# Antibody variants against a bacterial mRNA interferase

The target is a bacterial mRNA interferase, an RNA-cleaving toxin.

Target sequence: MAMVAIKRFSVWGVDLDPTKGSEQSGFRPVLVISPDVMNNHLNTVIVAPMTTSLRGWPTRVQIEHQAKTGEVALDQIRTIDKIRLKKNMGLLETRFHRNIYSVLAEIFSK

Starting antibody Fv: VH: QITLKESGPTLVKPTQTLTLTCTVSGFSDPGYYDNWIRQPPGKALEWLGVIYDEGETDYNAAFMSRLTITKDNSKNQVVLTMNNMDPVDTATYYCARVDFSKKEGPKVYWGQGTLVTVSS VL: DIQMTQSPSSLSASVGDRVTITCKASQDISALVAWYQQKPGKAPKLLIYDADTRATGVPDRFSGSGYGTDFTFTISSLQPEDIATYFCQQTLNQPATFGQGTKLEIK

Structure prediction before any mutation:
């Protein structure tokens, strides 16, 4: 592990190159959802895009970050190379973490 | 505010096992990592390994065959065990905590360091 | 392992000078570099992380920049208390690896 590392639930600005069928394109904030041991050992991280569009789907978690309301799109999680993390935008407040865990558990348990 | 302090022997003979204890005063919210780093005299820092607040560990491959990091949460201690010491392992050994719980960003807390000399 | 090559190895400057130190990573590490100050006999102190973000309590004269493989650390106006060795660390992957250091002296 590095001395200062990519933290789970940190928000990063990334250049999301065109992906086939992606709802997200261009430069976007993403939430790191992979565990810290993975983030600091592997070349990749697992992220979920963040958007200001509020769709309210069961796979979306409404959040507030840097005084803006938006959603974490857990239906569009993906693996990206760590070198695509361009700017650290701070840690998502702890009060949102439980709901993110809950939605992830629902997506992958059934 | 937390403080870290390394304690243990300052002189070890070749082939012996080194045990160093990092005692943490104060509290951190979950999500911190505790590292052991060493600095041989006049040389760059070398990262030895990490223990996560939940107990998982990772080690530098160069040392992993003889290195163990453990912790005792009841005593707020992180312990380095390094087998088969050699004179090239002479260095100042540091423990360091990386703490992301603070709203002003990550904080890195270093112990004062302890010089360990490996010599007959 | 990712190698961090730091230059210069030593530097002498006058109070008030702008000081620049560079690190080059052996591979693309995005912005994942930290800079430390280490005074003789003391533990390192984190100054800059994520290439350009000052750690809490670090004076404004310390700054960093860079992306990819080439990184720069700057002291905008050198002070007498800035005598130290400065070094970079890549924070992308384990093992954490450090530059060899730049010993800064005041003329």
């Amino acid at each position: 592990m590095a001395m200062v590392a990519i933290k789970r639930f940190s928000v990063w600005g990334v250049d999301l190159d065109p992906t086939k069928g992606s709802e997200q394109s261009g430069f976007r904030p993403v939430l790191v959802i992979s565990p810290d041991v993975m983030n600091n050992h592997l070349n990749t991280v697992i992220v979920a895009p963040m958007t200001t569009s509020l769709r309210g789907w069961p796979t979306r978690v409404q959040i507030e970050h840097q005084a803006k309301t938006g959603e974490v799109a857990l239906d569009q999680i993906r693996t990206i190379d760590k070198i695509r993390l361009k700017k650290n935008m701070g840690l998502l407040e702890t009060r949102f973490h439980r709901n993110i865990y809950s939605v992830l558990a629902e997506i992958f348990s059934k | 505010q937390i403080t870290l302090k390394e304690s243990g022997p300052t002189l070890v003979k070749p082939t012996q096992t080194l045990t160093l204890t990092c005692t943490v005063s104060g509290f951190s919210d979950p999500g911190y990592y505790d590292n052991w780093i060493r600095q041989p005299p006049g040389k760059a820092l070398e990262w030895l390994g990490v223990i996560y607040d939940e107990g998982e560990t990772d080690y530098n491959a160069a040392f992993m065959s003889r290195l163990t990091i453990t912790k005792d949460n009841s005593k707020n201690q992180v312990v380095l065990t390094m087998n088969n010491m050699d004179p090239v392992d002479t260095a100042t050994y540091y423990c360091a905590r990386v703490d992301f719980s603070k709203k002003e960003g990550p904080k890195v807390y270093w112990g004062q360091g302890t010089l360990v000399t490996v010599s007959s | 392992d990712i190698q961090m090559t730091q230059s210069p190895s030593s530097l002498s400057a006058s109070v008030g000078d702008r000081v620049t130190i560079t690190c080059k990573a052996s591979q693309d590490i995005s912005a994942l570099v930290a800079w430390y100050q280490q005074k003789p006999g003391k533990a390192p102190k984190l100054l800059i992380y994520d290439a350009d973000t000052r750690a809490t309590g670090v004076p404004d004269r310390f700054s960093g920049s860079g992306y990819g493989t080439d990184f720069t650390f700057t002291i905008s106006s050198l002070q007498p208390e800035d005598i130290a060795t400065y070094f970079c660390q890549q924070t992308l992957n384990q093992p954490a690896t450090f530059g060899q250091g730049t010993k800064l002296e005041i003329k």

The site spans the target's N-terminus, the region from Asp36 to Asn43, and the stretch from Lys82 onward. Antibody residues carry H: (heavy) or L: (light), numbered sequentially along each chain; unprefixed residues are the target's. All structures and binding outcomes here are computed, not measured. Each variant is made from, and compared with, the incumbent, the best design so far.

## Variant 1

H:Y33M, L:S30Y, L:Q89F and L:L92W replace residues touching Met1, Ile83/Leu85, Met3 and Lys82, respectively. What is the expected affinity change?

Result: A large predicted decrease. No reliable pose emerges, so contacts cannot explain the loss.

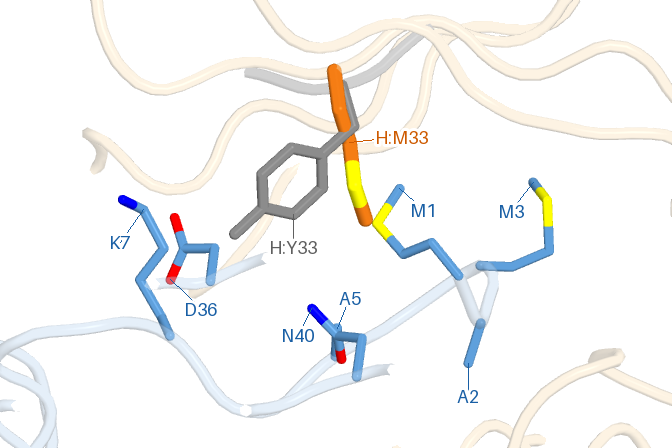
H:Y33M overlaid on the earlier pose near Met1 and Asp36, with the old side chain gray, the new orange and target residues blue. The close-ups each come from a single predicted structure, whose polar contacts are dashed; the discussion ignores those that don't recur across predictions.

## Variant 2

H:S101Y replaces a serine without stable contacts, and L:L92Y a leucine against Lys82. Should this pair be avoided?

Result: No, predicted binding rises greatly, making this the incumbent. H:Tyr101 meets Leu91, Thr94 and His97, while L:Tyr92 adds Ile83. Extra buried surface probably helps, though neither mutation is tested alone.

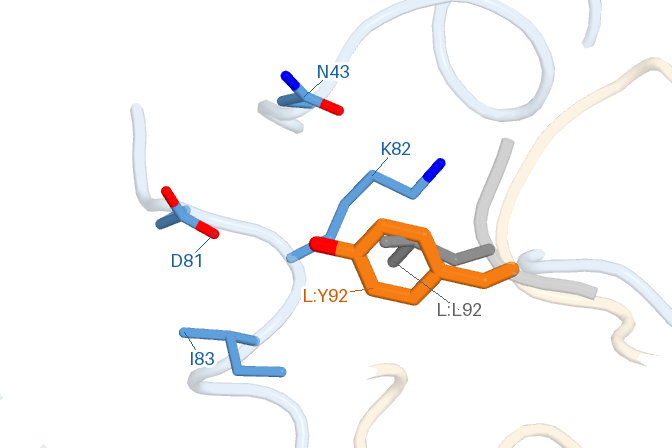
L:L92Y beside Lys82 and Ile83.

## Variant 3

H:G105P changes a CDR-H3 glycine with no lasting target contact. What's the likely effect?

Result: Likely a loss in binding. Proline finds no partner either, and H:Tyr101 leaves Leu91 and Thr94. Its rigid ring may restrict the loop's shape.

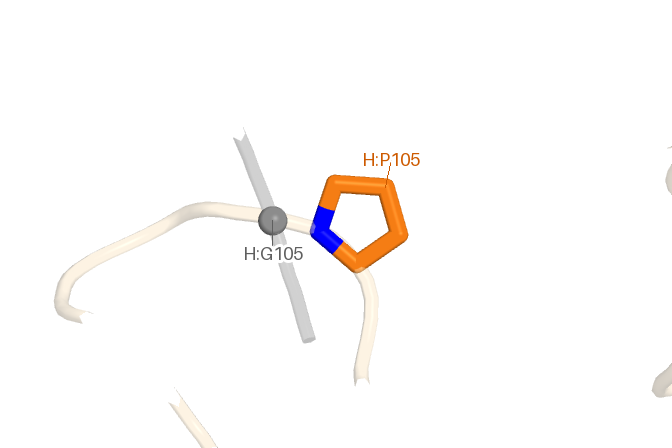
H:G105P, with no target residue close enough to draw.

## Variant 4

H:K103N replaces a CDR-H3 lysine that holds nothing steadily. What is the expected affinity change?

Result: A predicted decrease. H:Asn103 reaches Glu93, but H:Tyr33 loses its hydrogen bonds to Asp36 and Asn40, possibly a poor trade in this background.

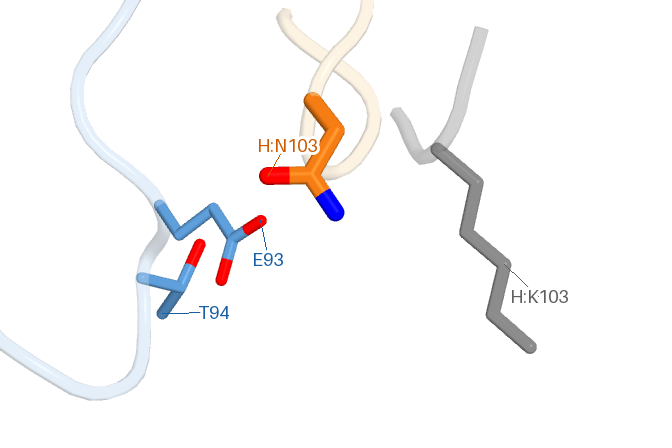
H:K103N near Glu93 and Thr94, with the old binder overlaid on the new pose.

## Variant 5

H:Y33N removes a CDR-H1 tyrosine that lies against Lys7 and hydrogen-bonds to Asp36 and Asn40. Should it be avoided?

Result: Yes, predicted binding drops. Asparagine only grazes Ala2, apparently lacking tyrosine's reach and broad ring.

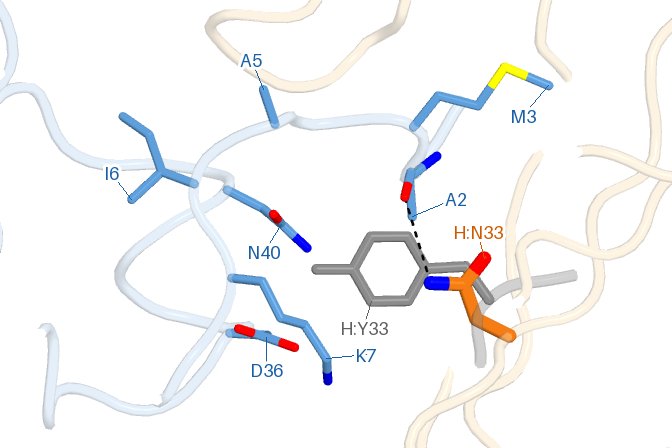
H:Y33N among Ala2, Lys7, Asp36 and Asn40.

## Variant 6

H:N35I, L:S30D, L:L32V and L:D52Q alter the partners of Met3, Leu85, Ile6/Trp12 and Lys87, respectively. What's the likely effect?

Result: Likely a large loss in binding. The antibody docks differently, with L:Asp30 on Leu91, L:Val32 on Lys7 and the Lys87 salt bridge gone. No single mutation can be blamed.

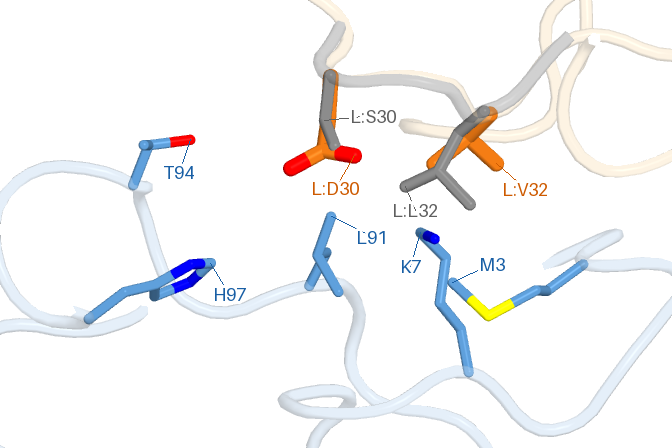
L:S30D and L:L32V near Lys7 and Leu91, with the old binder overlaid on the new pose.

## Variant 7

H:G31A and H:F100Y change residues touching Lys7, L:L32I one touching Ile6 and Trp12, and L:N93G one hydrogen-bonded to Asn43 and Lys82. What is the expected affinity change?

Result: A large predicted decrease. H:Tyr100 hydrogen-bonds to the Met3 and Ala5 backbones, but L:Ile32 misses Trp12 and L:Gly93 forfeits asparagine's bonds. Together, the losses may outweigh the gains.

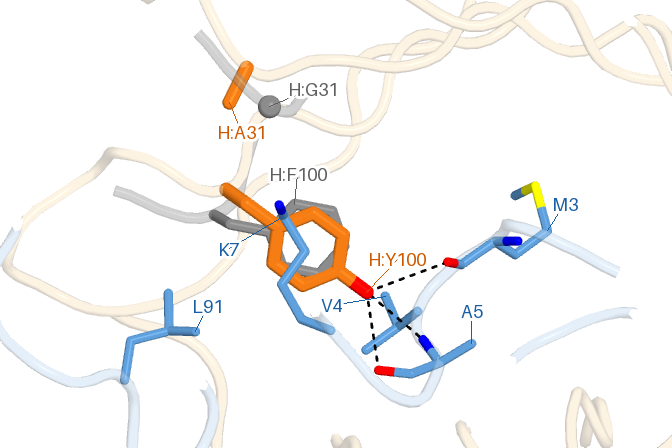
H:F100Y and H:G31A near Met3, Ala5 and Lys7.

## Variant 8

H:Y33F and H:Y52Q replace tyrosines contacting Asp36 and Asn40, L:L32K a leucine on Ile6 and Trp12, and L:D52L the salt-bridge partner of Lys87. Should this set be avoided?

Result: Yes, predicted binding drops sharply. The pose is too uncertain to interpret, though lost polar bonds and a charge beside hydrophobic residues are plausible costs.

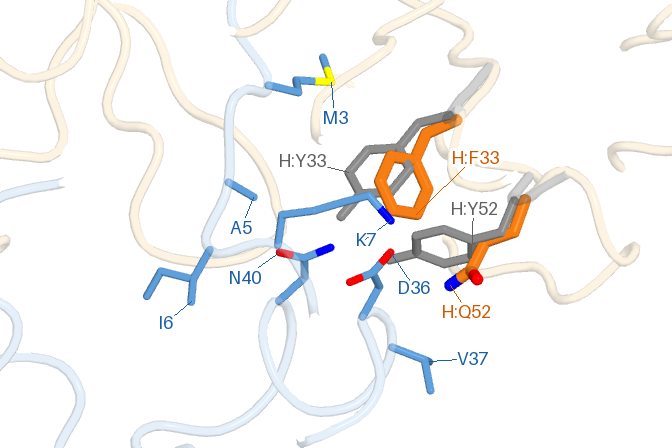
H:Y33F and H:Y52Q overlaid on the earlier pose near Asp36, Val37 and Asn40.

## Variant 9

H:Y33R, H:V98F, H:V108Y and L:N93Y change residues meeting Lys7/Asp36/Asn40, Met3, Val4 (faintly) and Asn43/Lys82, respectively. What's the likely effect?

Result: Likely a large loss in binding. Bulkier side chains might crowd the target's N-terminus, but there is no dependable structure to show it.

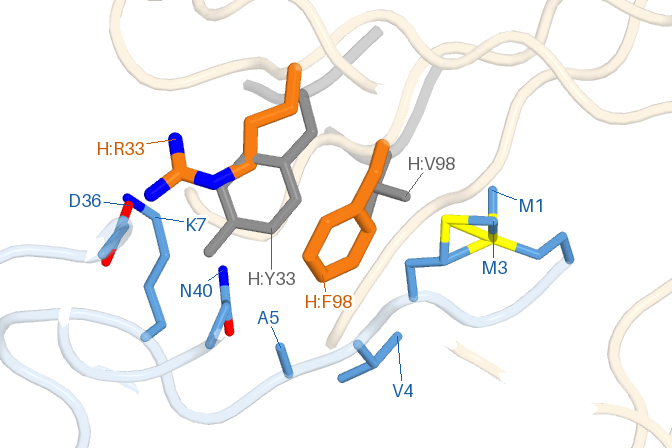
H:Y33R and H:V98F overlaid on the earlier pose near Met3, Lys7 and Asp36.

## Variant 10

H:Y52A removes a CDR-H2 tyrosine that covers Asp36 and Val37 and hydrogen-bonds to Asn40. What is the expected affinity change?

Result: None to speak of is predicted, so the incumbent stays. Alanine loses those contacts, but new hydrogen bonds from L:Gln89 to Met3 and L:Thr91 to Ala5 may compensate.

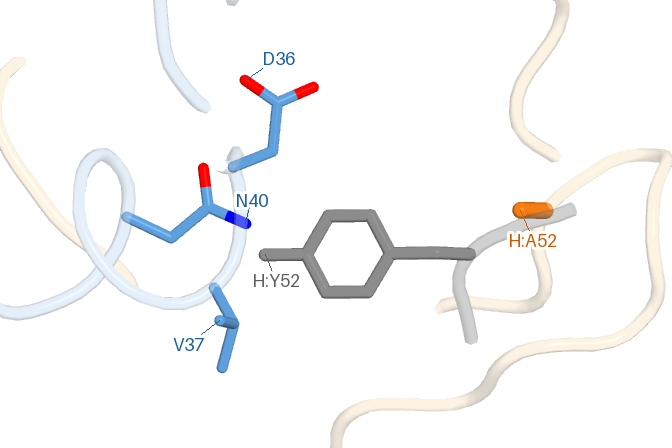
H:Y52A beside Asp36, Val37 and Asn40.

## Variant 11

L:Q94N shortens a CDR-L3 residue that rests on Asn40 and pairs with its backbone. Should it be avoided?

Result: No, it boosts predicted binding and becomes the incumbent. Asparagine engages Asn40 in the same way, so the contacts leave the gain unexplained.

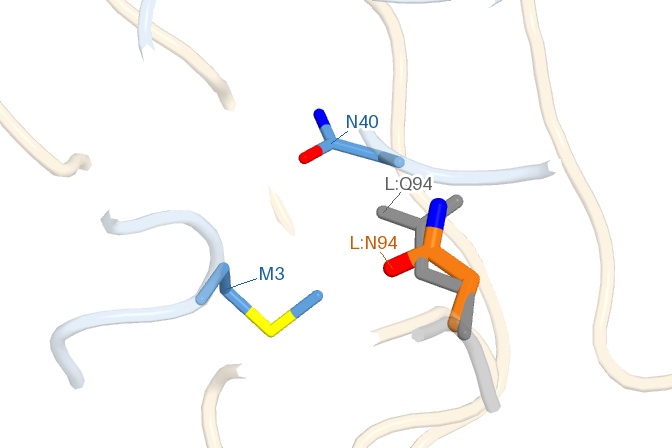
L:Q94N beside Met3 and Asn40.

## Variant 12

L:D28I replaces an aspartate against Ile83, and L:S30M a serine hydrogen-bonded to the Leu85 backbone. What's the likely effect?

Result: Likely no real change; neither is kept. L:Met30 spreads across Ile6, Trp12, Lys82, Ile83 and Leu85, but the hydrogen bond disappears and L:Leu32 leaves Trp12. These changes may cancel.

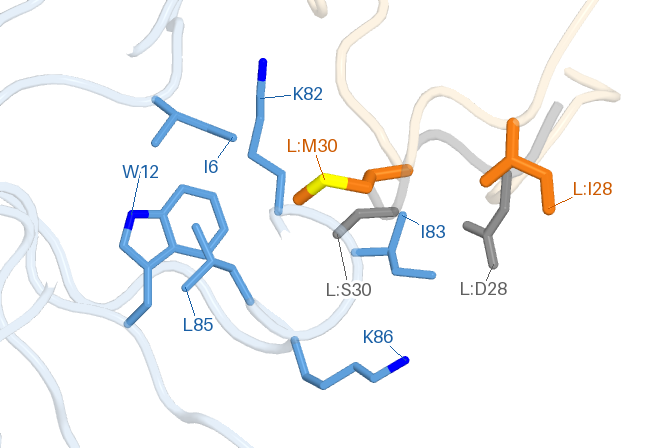
L:S30M and L:D28I near Trp12, Ile83 and Leu85.

## Variant 13

H:K102E and H:K103N replace lysines without stable contacts. L:D50N changes a partner of Asn88, and L:Y92L one of Lys82 and Ile83. What is the expected affinity change?

Result: A predicted increase, giving a new incumbent with a shifted pose. H:Glu102 hydrogen-bonds to Thr94, despite the like charge of nearby Glu93. H:Asn103 bonds to His65, Gln66, Leu91 and Glu93, and L:Asn50 to the Lys86 backbone, while L:Leu92 retains Lys82. Since H:K103N alone lost ground, its new network probably depends on the accompanying mutations.

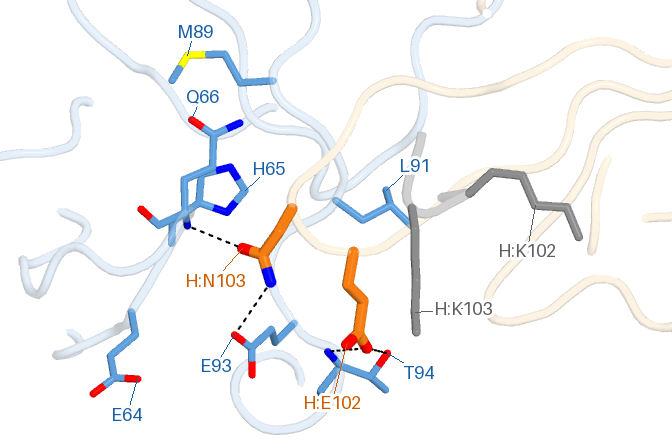
H:K103N and H:K102E near His65, Gln66, Glu93 and Thr94, with the old binder overlaid on the new pose.

## Variant 14

H:P30M replaces a CDR-H1 proline resting on Leu91. Should it be avoided?

Result: Not necessarily; it is modelled as neutral, and the incumbent stays. Methionine merely brushes Lys7, Leu91 and Thr94, suggesting its length adds little.

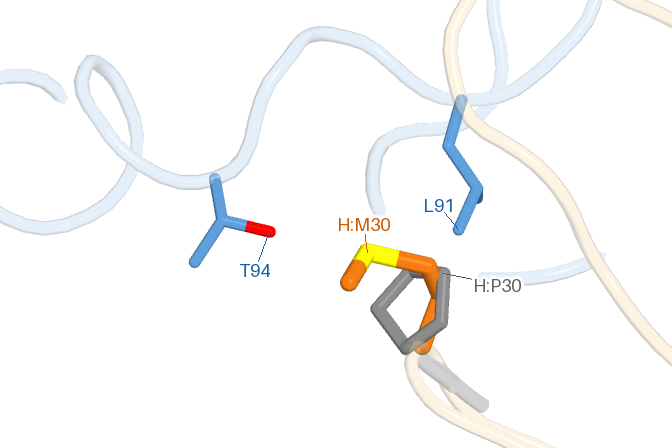
H:P30M beside Leu91 and Thr94.

## Variant 15

H:Y33D removes the tyrosine now contacting Ala5, Ile6, Lys7, Asp36 and Asn40. L:N50D changes the asparagine bonded to Lys86. What's the likely effect?

Result: Likely a large loss in binding. H:Asp33 forms a salt bridge with Lys7 but sits near negative Asp36, while L:Asp50 meets Lys87 and Asn88. Repulsion and the missing ring are plausible causes, though the pair is not separated.

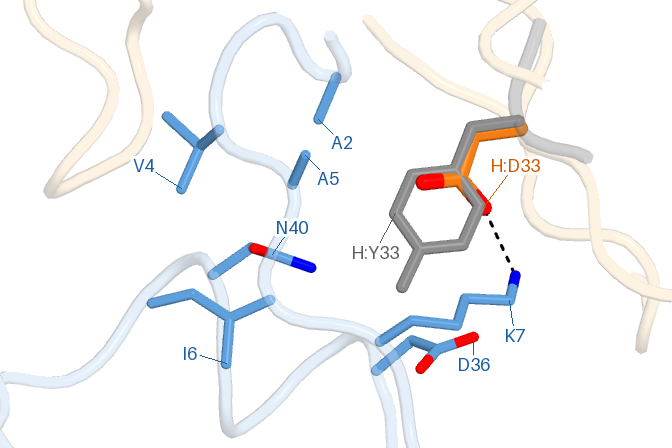
H:Y33D near Lys7, Asp36 and Asn40.

## Variant 16

L:S30G removes a serine bonded to the Ile83 and Leu85 backbones, and L:A31Y enlarges an alanine skimming Lys86. What is the expected affinity change?

Result: Essentially none is predicted; neither is kept. L:Tyr31 hydrogen-bonds to Asp15 and lies against Phe27 and Lys86, perhaps offsetting serine's lost bonds.

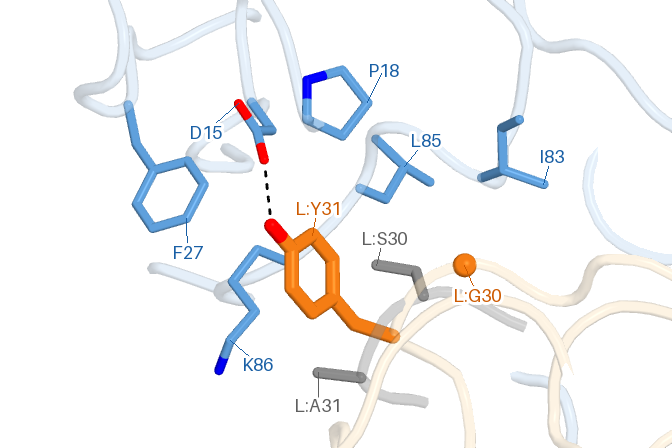
L:A31Y and L:S30G near Asp15, Phe27, Ile83 and Lys86.

## Variant 17

H:F100M replaces a CDR-H3 ring set against Ala5, Lys7 and Leu91. Should it be avoided?

Result: Yes, predicted binding drops steeply. Methionine keeps only Lys7, and the pose shifts. The flat ring probably braces these separate target segments better than a flexible chain.

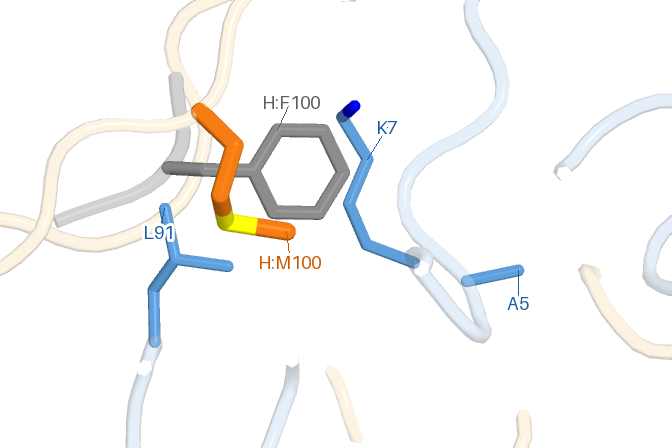
H:F100M among Ala5, Lys7 and Leu91.

## Variant 18

H:Y52W enlarges the ring lying on Asp36 and Val37. What's the likely effect?

Result: Likely a large loss in binding. Tryptophan keeps both contacts and hydrogen-bonds to Asp36, but H:Tyr33 loses Ala5 and Ile6, and H:Pro30 loses Leu91. As alanine was tolerated in an earlier background, excess bulk may be the problem.

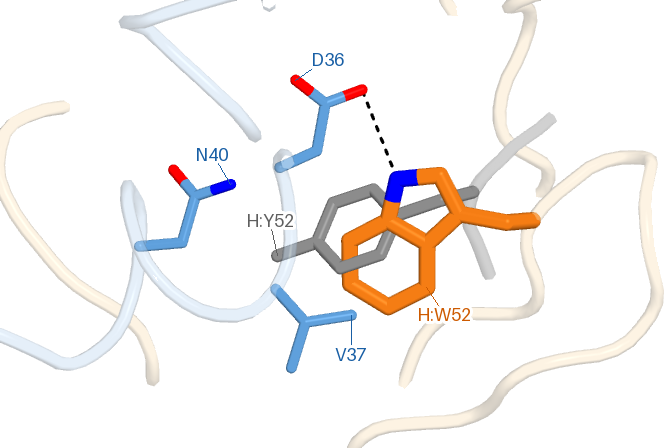
H:Y52W beside Asp36, Val37 and Asn40.

## What the target wants

Variant 13 is the best design, with far better predicted binding than the start. It carries H:S101Y, H:K102E, H:K103N, L:D50N and L:Q94N.

Final sequence: VH: QITLKESGPTLVKPTQTLTLTCTVSGFSDPGYYDNWIRQPPGKALEWLGVIYDEGETDYNAAFMSRLTITKDNSKNQVVLTMNNMDPVDTATYYCARVDFYENEGPKVYWGQGTLVTVSS VL: DIQMTQSPSSLSASVGDRVTITCKASQDISALVAWYQQKPGKAPKLLIYNADTRATGVPDRFSGSGYGTDFTFTISSLQPEDIATYFCQQTLNNPATFGQGTKLEIK

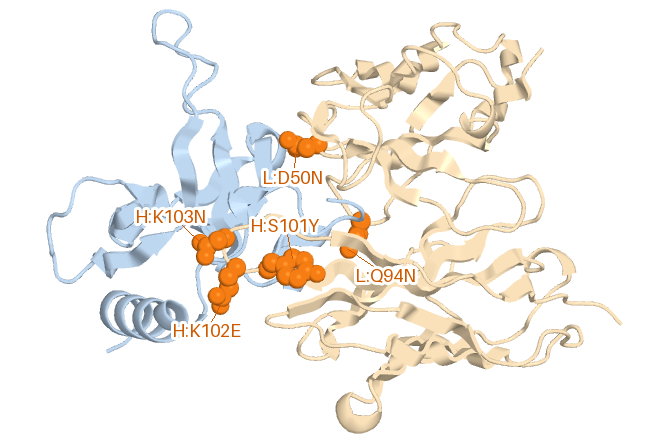
The final complex, with the target pale blue, the binder pale orange and side chains differing from the start as orange spheres.

The predictions favor a design that cradles Met3 with H:Asn35, H:Ile37, H:Val98 and H:Trp110. The clearest side-chain preferences are aromatic: H:Tyr33, whose ring and hydroxyl suit the surface around Lys7, Asp36 and Asn40, and H:Phe100, spanning Ala5, Lys7 and Leu91.

They also favor H:Tyr101 followed by polar H:Glu102 and H:Asn103, hydrogen-bonding along Leu91 to Thr94, though these gains appear only in combinations. The favored light chain has hydrophobic L:Leu32 on Trp12 and short amides elsewhere: L:Asn50 at Lys86, L:Asn93 at Asn43 and Lys82, and L:Asn94 at Asn40.

The predictions argue against replacing H:Tyr33 or H:Phe100, enlarging H:Tyr52 to tryptophan, or stiffening H:Gly105 with proline. Larger CDR-L1 side chains bring no expected gain when the hydrogen bonding of L:Ser30 is given up alongside them.